# A minibinder for a Puccinia graminis HPt domain

Target, an HPt domain-containing protein from Puccinia graminis f. sp. tritici: MADIIDTRRLWRMMQLDVNNINVQDLMVRYIGQSIQRTTTMKDMLEIRNYDRLGQEARHLETSASALGLVEIGPICEYIITQCELSPTIHRHRDIEDRIRLLEGANRRAQTWVLTYLSHR

Starting binder, 91 residues: MTREEALKEIKEIQEKIKELQEILKEMKKKYGPKIPDLKALYSLAEIMYNYIRNFAESVDDEEVFEMLELLLLQAVFLLDDIEDLIEKAEQ

Predicted starting complex, target first:
């Protein structure tokens, strides 16, 4: 439970009055955008567009951090670092493996969010 | 920087995000928004995103940091919305 979502973080975010934010709407938006974003990341990896791939990973990291998703950040930081390094013989496969980890983490986050929203 | 100064800066950022969101909303109402205008809006939103991110990295106050993270999330979604329109216009 705490391994997926920092619930203290979410509770505090729900108490903040910033730009009329509805955190539940942000959580739903994140789920849809994370699917599109990881698809884009796979596409960028295929064409070796590491600048765009790193940008997408940074945006995913930012979004996940804001919502208290604890698994996403370290994976994104690894991908970002690999996108910034000189090419290595295994870079493509290393990044591909990490994107698969992101997909798994986002599926767990999706399940948590849908469960949370069903019990409100 | 004091907590009061940080909260004032956050309010200014909130207002800027709202301004950019309204500009995008108006562009969506027009038939065929121009790609250069969308790219200019994207550039403004990206500058704001980076400004907020740099600001958040320097802040020690937990509540201020969390407010900035929410603003960063909104900025990411704004960038996503603009990019979607650019892609649609390029088809």
């Amino acid at each position: 439970m705490a391994d997926i979502i920092d619930t203290r973080r979410l509770w505090r975010m729900m108490q903040l009055d910033v730009n009329n934010i509805n955190v539940q709407d942000l959580m739903v938006r994140y789920i849809g955008q994370s699917i599109q974003r990881t698809t884009t990341m796979k596409d960028m990896l295929e064409i070796r567009n590491y600048d765009r791939l790193g940008q997408e990973a940074r945006h995913l990291e930012t979004s996940a951090s804001a919502l208290g998703l604890v698994e996403i950040g370290p994976i994104c930081e690894y991908i970002i670092t690999q996108c910034e390094l000189s090419p290595t013989i295994h870079r493509h496969r290393d990044i591909e493996d990490r994107i698969r980890l992101l997909e798994g983490a986002n599926r767990r986050a999706q399940t948590w969010v849908l469960t949370y929203l069903s019990h409100r | 920087m004091t907590r009061e100064e940080a909260l004032k800066e956050i309010k200014e950022i909130q207002e800027k995000i709202k301004e950019l969101q309204e500009i995008l909303k108006e562009m969506k109402k027009k038939y065929g928004p121009k790609i250069p205008d969308l790219k200019a809006l994207y550039s403004l939103a990206e500058i704001m995103y980076n400004y907020i991110r740099n600001f958040a990295e320097s802040v020690d106050d937990e509540e201020v940091f969390e407010m900035l993270e929410l603003l960063l999330l909104q900025a990411v979604f704004l960038l996503d919305d603009i990019e979607d329109l650019i892609e649609k216009a390029e088809q």

The site is mostly helical. The target presents nonpolar side chains such as Met13, Leu26, Ala66 and Leu67, a loop containing Leu16, Val18 and Ile21, and several arginines. The binder meets it mainly through helix 3, with additional contacts from helices 1 and 2. However plausible they look, all structures and binding effects here are computed, not measured.

## Charged contacts and the face of helix 3

Trial 1 is Y42H/E69R/D81E. Binder Tyr42 hydrogen-bonds to target Gln55, while binder Glu69 and Asp81 form salt bridges with target Arg9 and Arg29, respectively. The variant's engagement with the target likely fades sharply. His42 and Glu81 hold no lasting contact, and Arg69 puts a positive charge beside target Arg9. Repulsion and the lost polar contacts could all contribute, so the starting design remains the current lead.

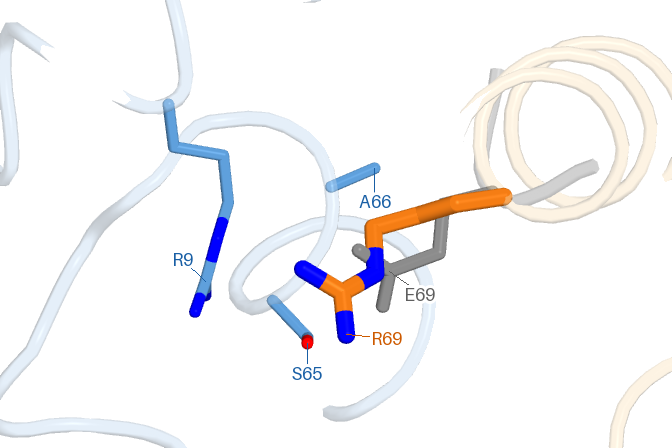
E69R near target Arg9, Ser65 and Ala66, with the old side chain gray, the new one orange and target residues blue. In every panel, a dashed line is a polar contact in that particular model; the text follows the consensus of the predictions, so the two can differ.

Trial 2 makes R53Q/Q74L/D81V. Binder Arg53 lies against the like-charged target Arg58, Gln74 touches target Asn19 and Ile21, and Asp81 pairs with target Arg29. This binder is predicted to bind far more weakly than the current lead. Leu74 keeps both loop contacts, but Gln53 and Val81 only graze their arginines. Any relief of repulsion at 53 appears outweighed, perhaps by the missing salt bridge at 81.

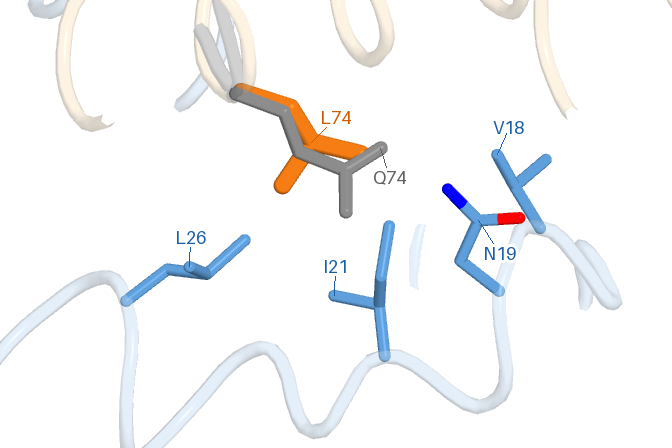
Q74L beside target Val18, Asn19, Ile21 and Leu26.

Trial 3 tests E66I/L73F. Binder Glu66 bridges target Arg9 and Arg12, and Leu73 nestles among target Leu26, Ser63, Ala66 and Leu67. The computed result is much weaker binding. Ile66 trades its salt bridges for contact with target Arg12, Met13 and Leu16, and Phe73 keeps the leucine's partners. One helical turn away, binder Phe77 loses target Tyr30 and its backbone hydrogen bond to Arg29, suggesting that the two rings crowd each other.

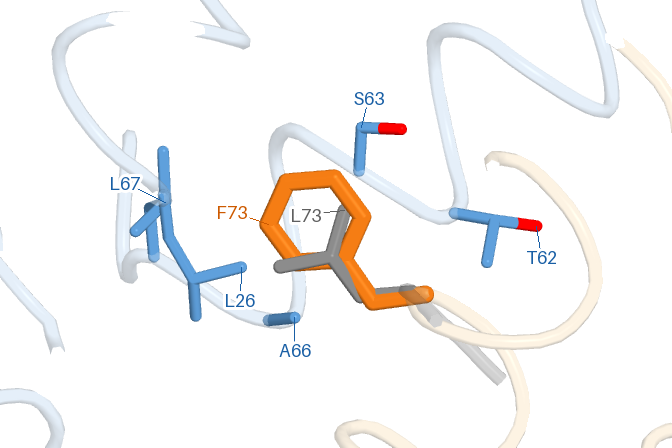
L73F among target Leu26, Thr62, Ser63, Ala66 and Leu67.

Trial 4 is Y42E/D80G/D81H. Binder Tyr42 bonds to target Gln55, and the two aspartates pair with target Arg37 and Arg29. Engagement likely drops steeply. The binder shifts, Glu42 finds no stable partner, Gly80 makes a backbone hydrogen bond to target Gln36, and His81 just brushes target Gln33. Both salt bridges are gone, and glycine may also loosen the helix.

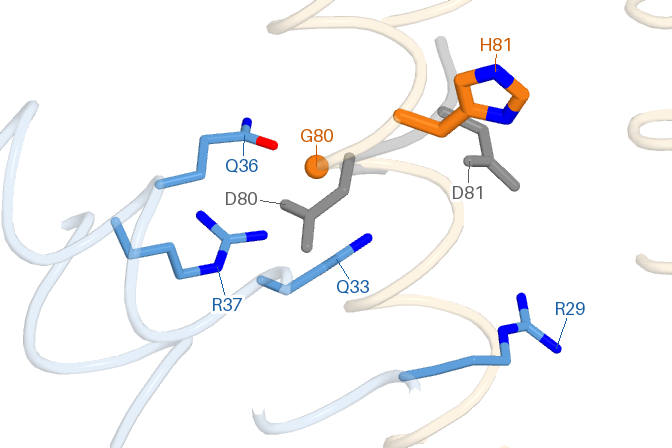
D80G and D81H near target Arg29, Gln33, Gln36 and Arg37.

Trial 5 evaluates R53D/E83P. Binder Arg53 touches target Arg58, while Glu83 forms a salt bridge with target Arg52 close to the like-charged Glu56. Predicted binding falls far below that of the current lead. Neither new residue holds on to the target, so reversing the charge at 53 creates no salt bridge. Proline removes the one at 83 and, lacking a backbone NH, probably disturbs helix 3.

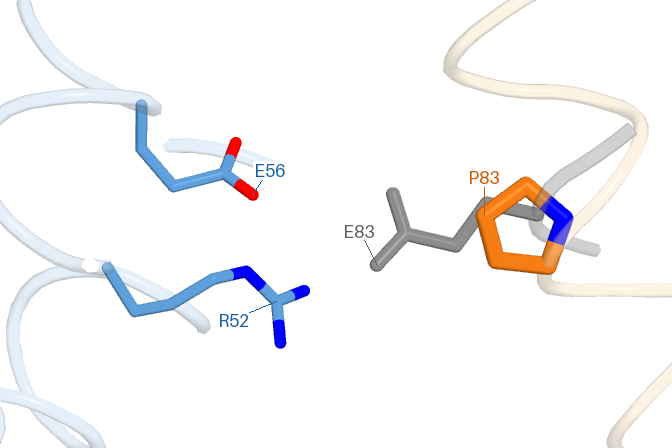
E83P near target Arg52 and Glu56.

## Around target Tyr30 and His59

Trial 6 makes Y42F/F77Y/D80S. Binder Tyr42 bonds to target Gln55, Phe77 rests against target Leu26, Arg29, Tyr30 and Gln33, and Asp80 pairs with target Arg37. The calculation gives weaker binding. Tyr77 adds hydrogen bonds to the backbone of target Leu26 and Tyr30, but Phe42 cannot keep the Gln55 bond and Ser80 scarcely reaches Arg37. Those losses may outweigh whatever the new hydroxyl at 77 offers.

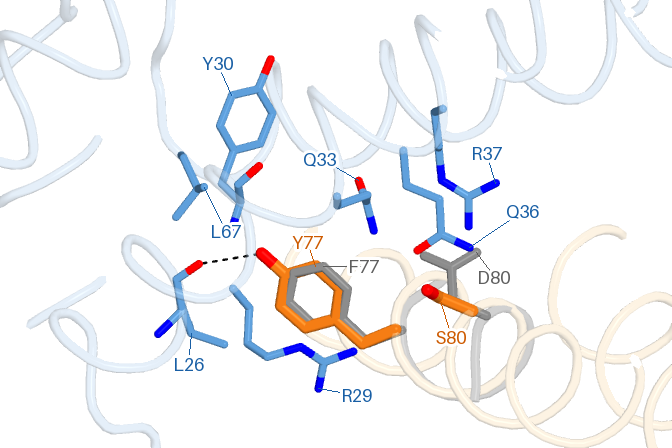
F77Y and D80S with target Leu26, Arg29, Tyr30, Gln33, Gln36 and Arg37.

Trial 7 is V76W/E87D. Binder Val76 sits against target His59 and Thr62, and Glu87 has no regular partner. The variant likely engages the target far less well. Trp76 touches the same pair and Asp87 stays free, but the binder moves, separating its Tyr42 from target Gln55 and its Tyr49 from target His59. The indole is probably too bulky for the valine's space.

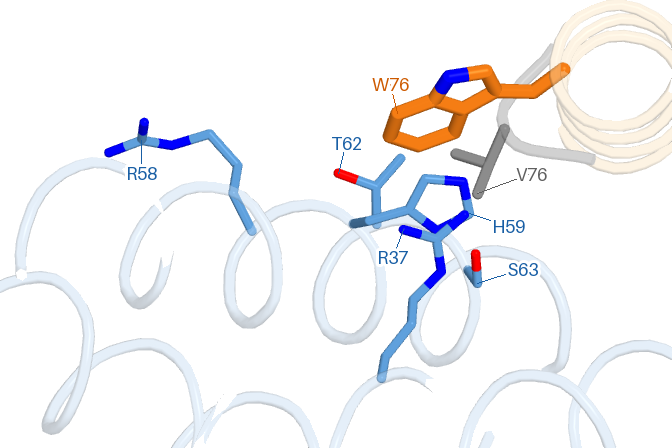
V76W near target Arg37, Arg58, His59, Thr62 and Ser63.

Trial 8 evaluates R53W/V76A/D80E. The original residues contact target Arg58, His59 and Thr62, and Gln33 and Arg37, respectively. This binder is expected to bind much more weakly than the current lead. Glu80 bridges both target Arg29 and Arg37, yet Trp53 and Ala76 lose touch with the target. The binder shifts, and its Tyr49 loses its His59 contact and Thr62 hydrogen bond. Alanine may underfill the space at 76, though the changes cannot be separated.

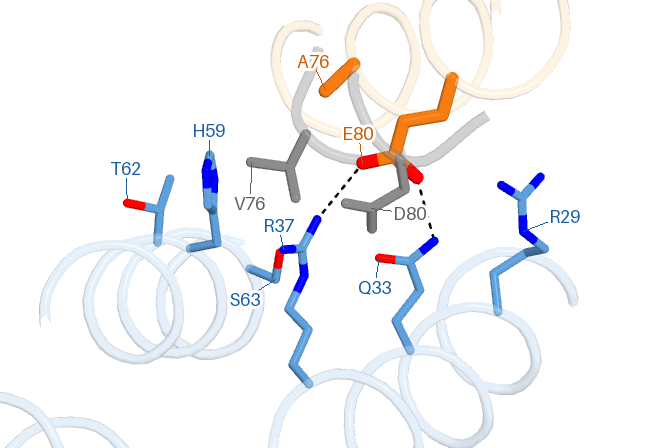
D80E and V76A with target Arg29, Gln33, Arg37, His59 and Thr62.

Trial 9 tests E66R/F77W. Binder Glu66 pairs with target Arg9 and Arg12, and Phe77 spans target Leu26, Arg29, Tyr30 and Gln33. Computed binding is far weaker. Arg66 faces the like charge of target Arg9, which also loses its salt bridge to binder Glu69. Trp77, despite its size, gives up Tyr30 and Gln33. Repulsion and a poorly fitting ring are both plausible causes.

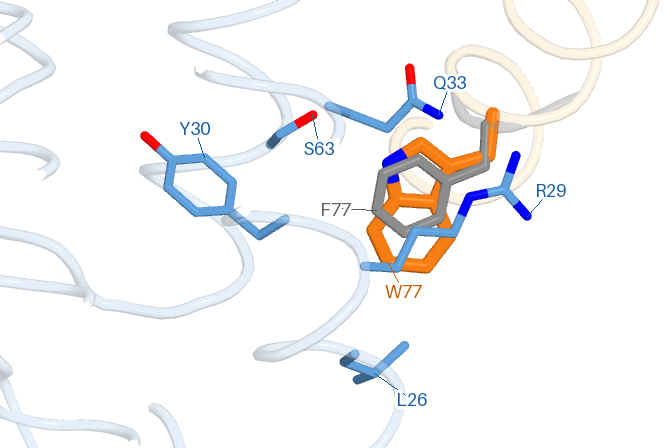
F77W beside target Leu26, Arg29, Tyr30, Gln33 and Ser63.

Trial 10 combines E66I/L73F/F77N. Binder Glu66 bridges target Arg9 and Arg12, Leu73 sits by target Leu26, Ser63, Ala66 and Leu67, and Phe77 covers target Arg29 and its neighbors. Engagement likely intensifies, and this variant becomes the current lead. Ile66 meets target Met13 and Leu16, and Phe73 now also reaches target Tyr30. Asn77 keeps the backbone bond to target Arg29 and adds a hydrogen bond to Gln33.

Only F77N separates this design from trial 3, so it accounts for the turnaround in this background. The smaller, polar side chain probably leaves room for Phe73.

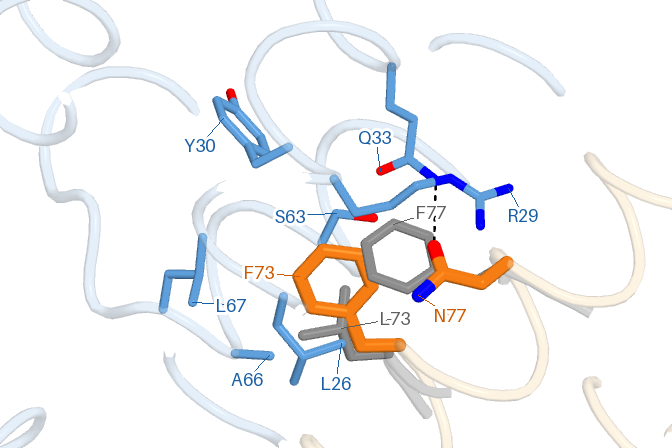
L73F and F77N among target Leu26, Arg29, Tyr30, Gln33, Ser63, Ala66 and Leu67.

## The rim and the target loop

Trial 11 makes F65H/L72A. Binder Phe65 has no persistent target contact, and Leu72 now only skims target Thr62. This binder is predicted to bind more strongly than the current lead and replaces it, carrying both changes forward. His65 stays off the target and Ala72 remains marginal, so their own contacts do not explain the gain. Binder Gln14 regains target Asn19 and Met67 regains target Val18, which may reflect better seating against the loop.

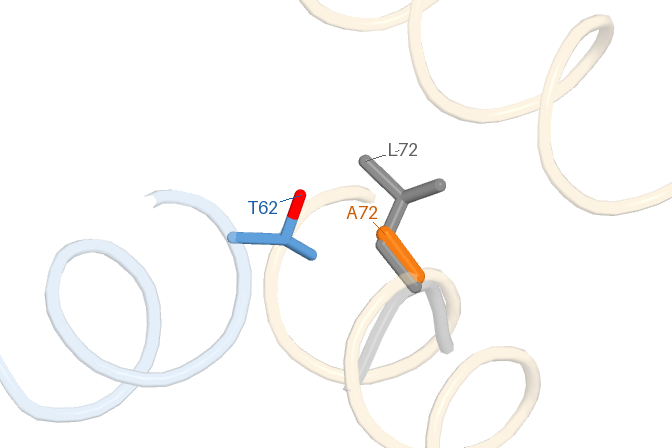
L72A beside target Thr62.

Trial 12 is M67E/L70Q. Binder Met67 lies against target Leu16 and Val18, and Leu70 against target Met13 and Ile21. The calculation points to much weaker binding and yields no reliable placement of the binder, so new contacts cannot be assigned. Putting charged and polar groups against this greasy patch would plausibly cost them their water without supplying partners in return.

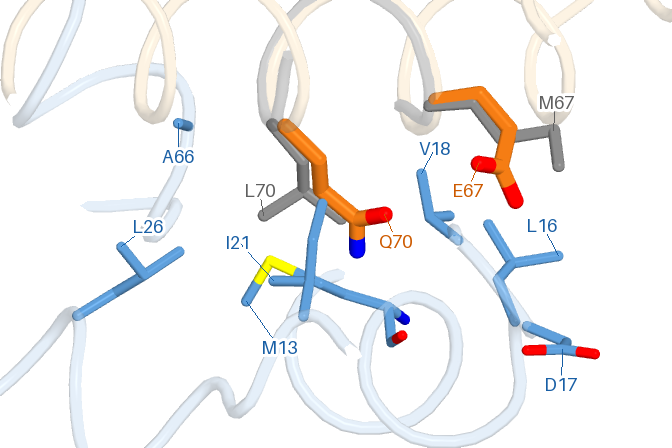
L70Q and M67E, laid onto the earlier design's pose, near target Met13, Leu16, Val18 and Ile21.

Trial 13 tests R53K/M67I. Binder Arg53 touches target Arg58, and Met67 touches target Leu16 and Val18. Engagement likely remains steady, and the current lead stays. Lys53 hydrogen-bonds to target Thr62, while Ile67 makes only glancing contact with target Leu16 and Ile21. Binder Leu70 picks up target Val23 and Ala66, perhaps offsetting the thinner loop contact.

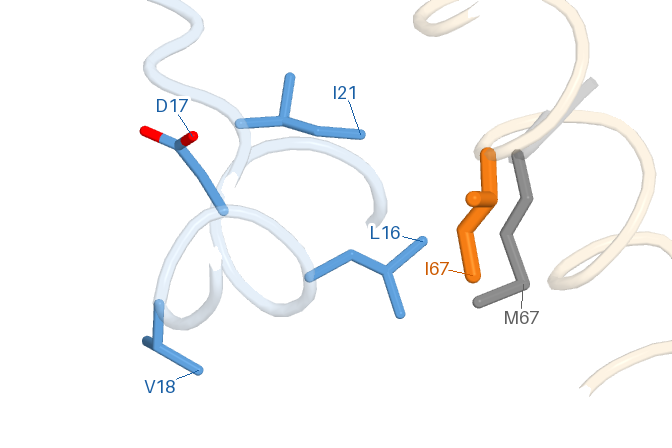
M67I near target Leu16, Asp17, Val18 and Ile21.

Trial 14 evaluates E62R/L70V/Q74K. Binder Glu62 bridges target Arg8 and Arg12, Leu70 contacts target Met13 and Ile21, and Gln74 also meets Ile21. This binder is expected to bind about as strongly as the current lead, which is retained. Val70 preserves both nonpolar contacts, Lys74 hardly reaches Ile21, and Arg62 has no lasting partner. The salt bridges at 62 seem dispensable here, possibly because they are exposed to water.

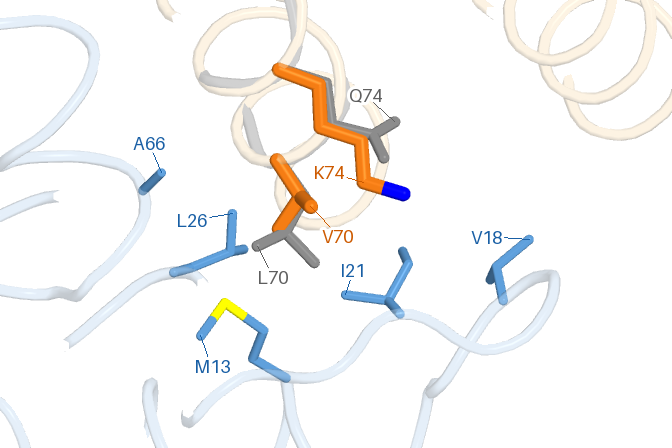
L70V and Q74K with target Met13, Val18, Ile21, Leu26 and Ala66.

## Aromatic contacts on helices 2 and 3

Trial 15 makes Y49W/M67I. Binder Tyr49 rests on target His59 and Thr62, hydrogen-bonding to the latter, and Met67 contacts target Leu16 and Val18. Computed binding is essentially unaltered, so neither change is kept. Trp49 lies against target Arg58 and His59 and still bonds to Thr62, while Ile67 retains Val18. Both substitutes seem to preserve enough of the original chemistry.

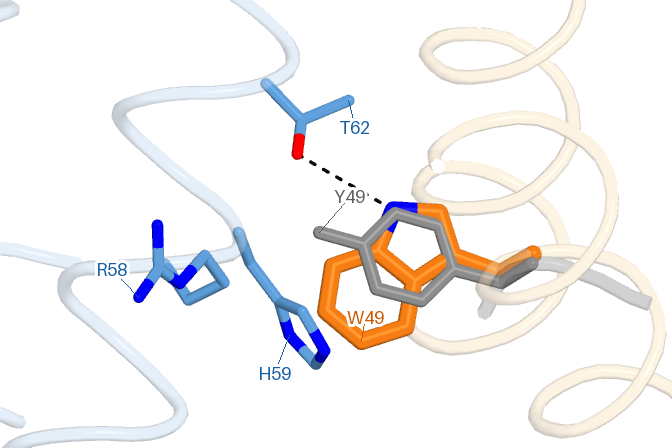
Y49W beside target Arg58, His59 and Thr62.

Trial 16 is K8E/F73L/N77Y. Binder Lys8 is off the interface, Phe73 sits in the pocket lined by target Leu26, Tyr30 and Leu67, and Asn77 bonds to target Arg29 and Gln33. Engagement likely holds about level, leaving the current lead in place. Glu8 remains free and Leu73 loses Tyr30, but Tyr77 hydrogen-bonds to the backbone of target Leu26 and Tyr30. A single ring at either 73 or 77 appears able to serve this region.

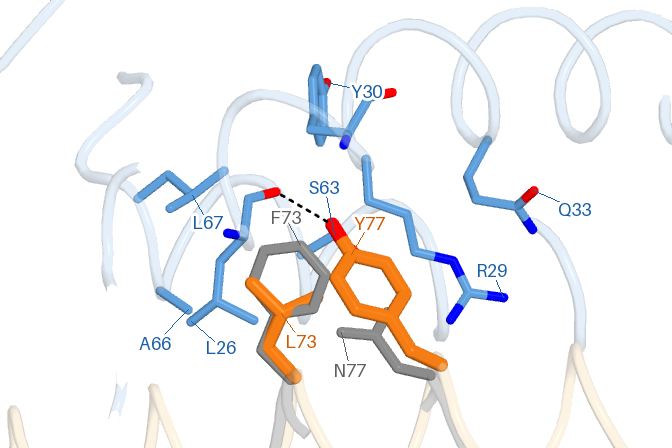
F73L and N77Y among target Leu26, Arg29, Tyr30, Gln33, Ser63, Ala66 and Leu67.

## What the target asks of a binder

The best design comes from trial 11 and carries F65H/E66I/L72A/L73F/F77N. Its interface is confidently modelled, and its predicted binding is far stronger than that of the starting design.

Final binder: MTREEALKEIKEIQEKIKELQEILKEMKKKYGPKIPDLKALYSLAEIMYNYIRNFAESVDDEEVHIMLELLAFQAVNLLDDIEDLIEKAEQ

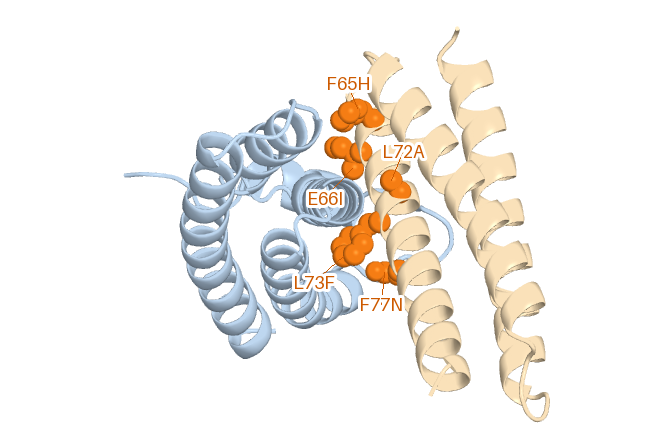
The final complex, with the target pale blue, the binder pale orange and side chains that differ from the start as orange spheres.

The predictions favor a nonpolar strip along binder helix 3. Ile66, Met67 and Leu70 cover target Met13 and the loop, with isoleucine tolerated at 67 and valine at 70. Phe73 fills the pocket by target Leu26 and Tyr30 when paired with the small, polar Asn77, and Leu73 with Tyr77 looks comparable. Against target His59 and Thr62, the models favor a valine at binder position 76 and a hydrogen-bonding aromatic at 49.

Around that strip, they favor keeping binder Glu69, Asp80, Asp81 and Glu83 opposite target Arg9, Arg37, Arg29 and Arg52, although each was only altered alongside other changes. The acids at 62 and 66 appear replaceable in the right background.

The combinations predicted to bind poorly suggest avoiding arginine at binder position 66 or 69, polar residues at both 67 and 70, phenylalanines at both 73 and 77, tryptophan at 76 or 77, and glycine or proline within helix 3.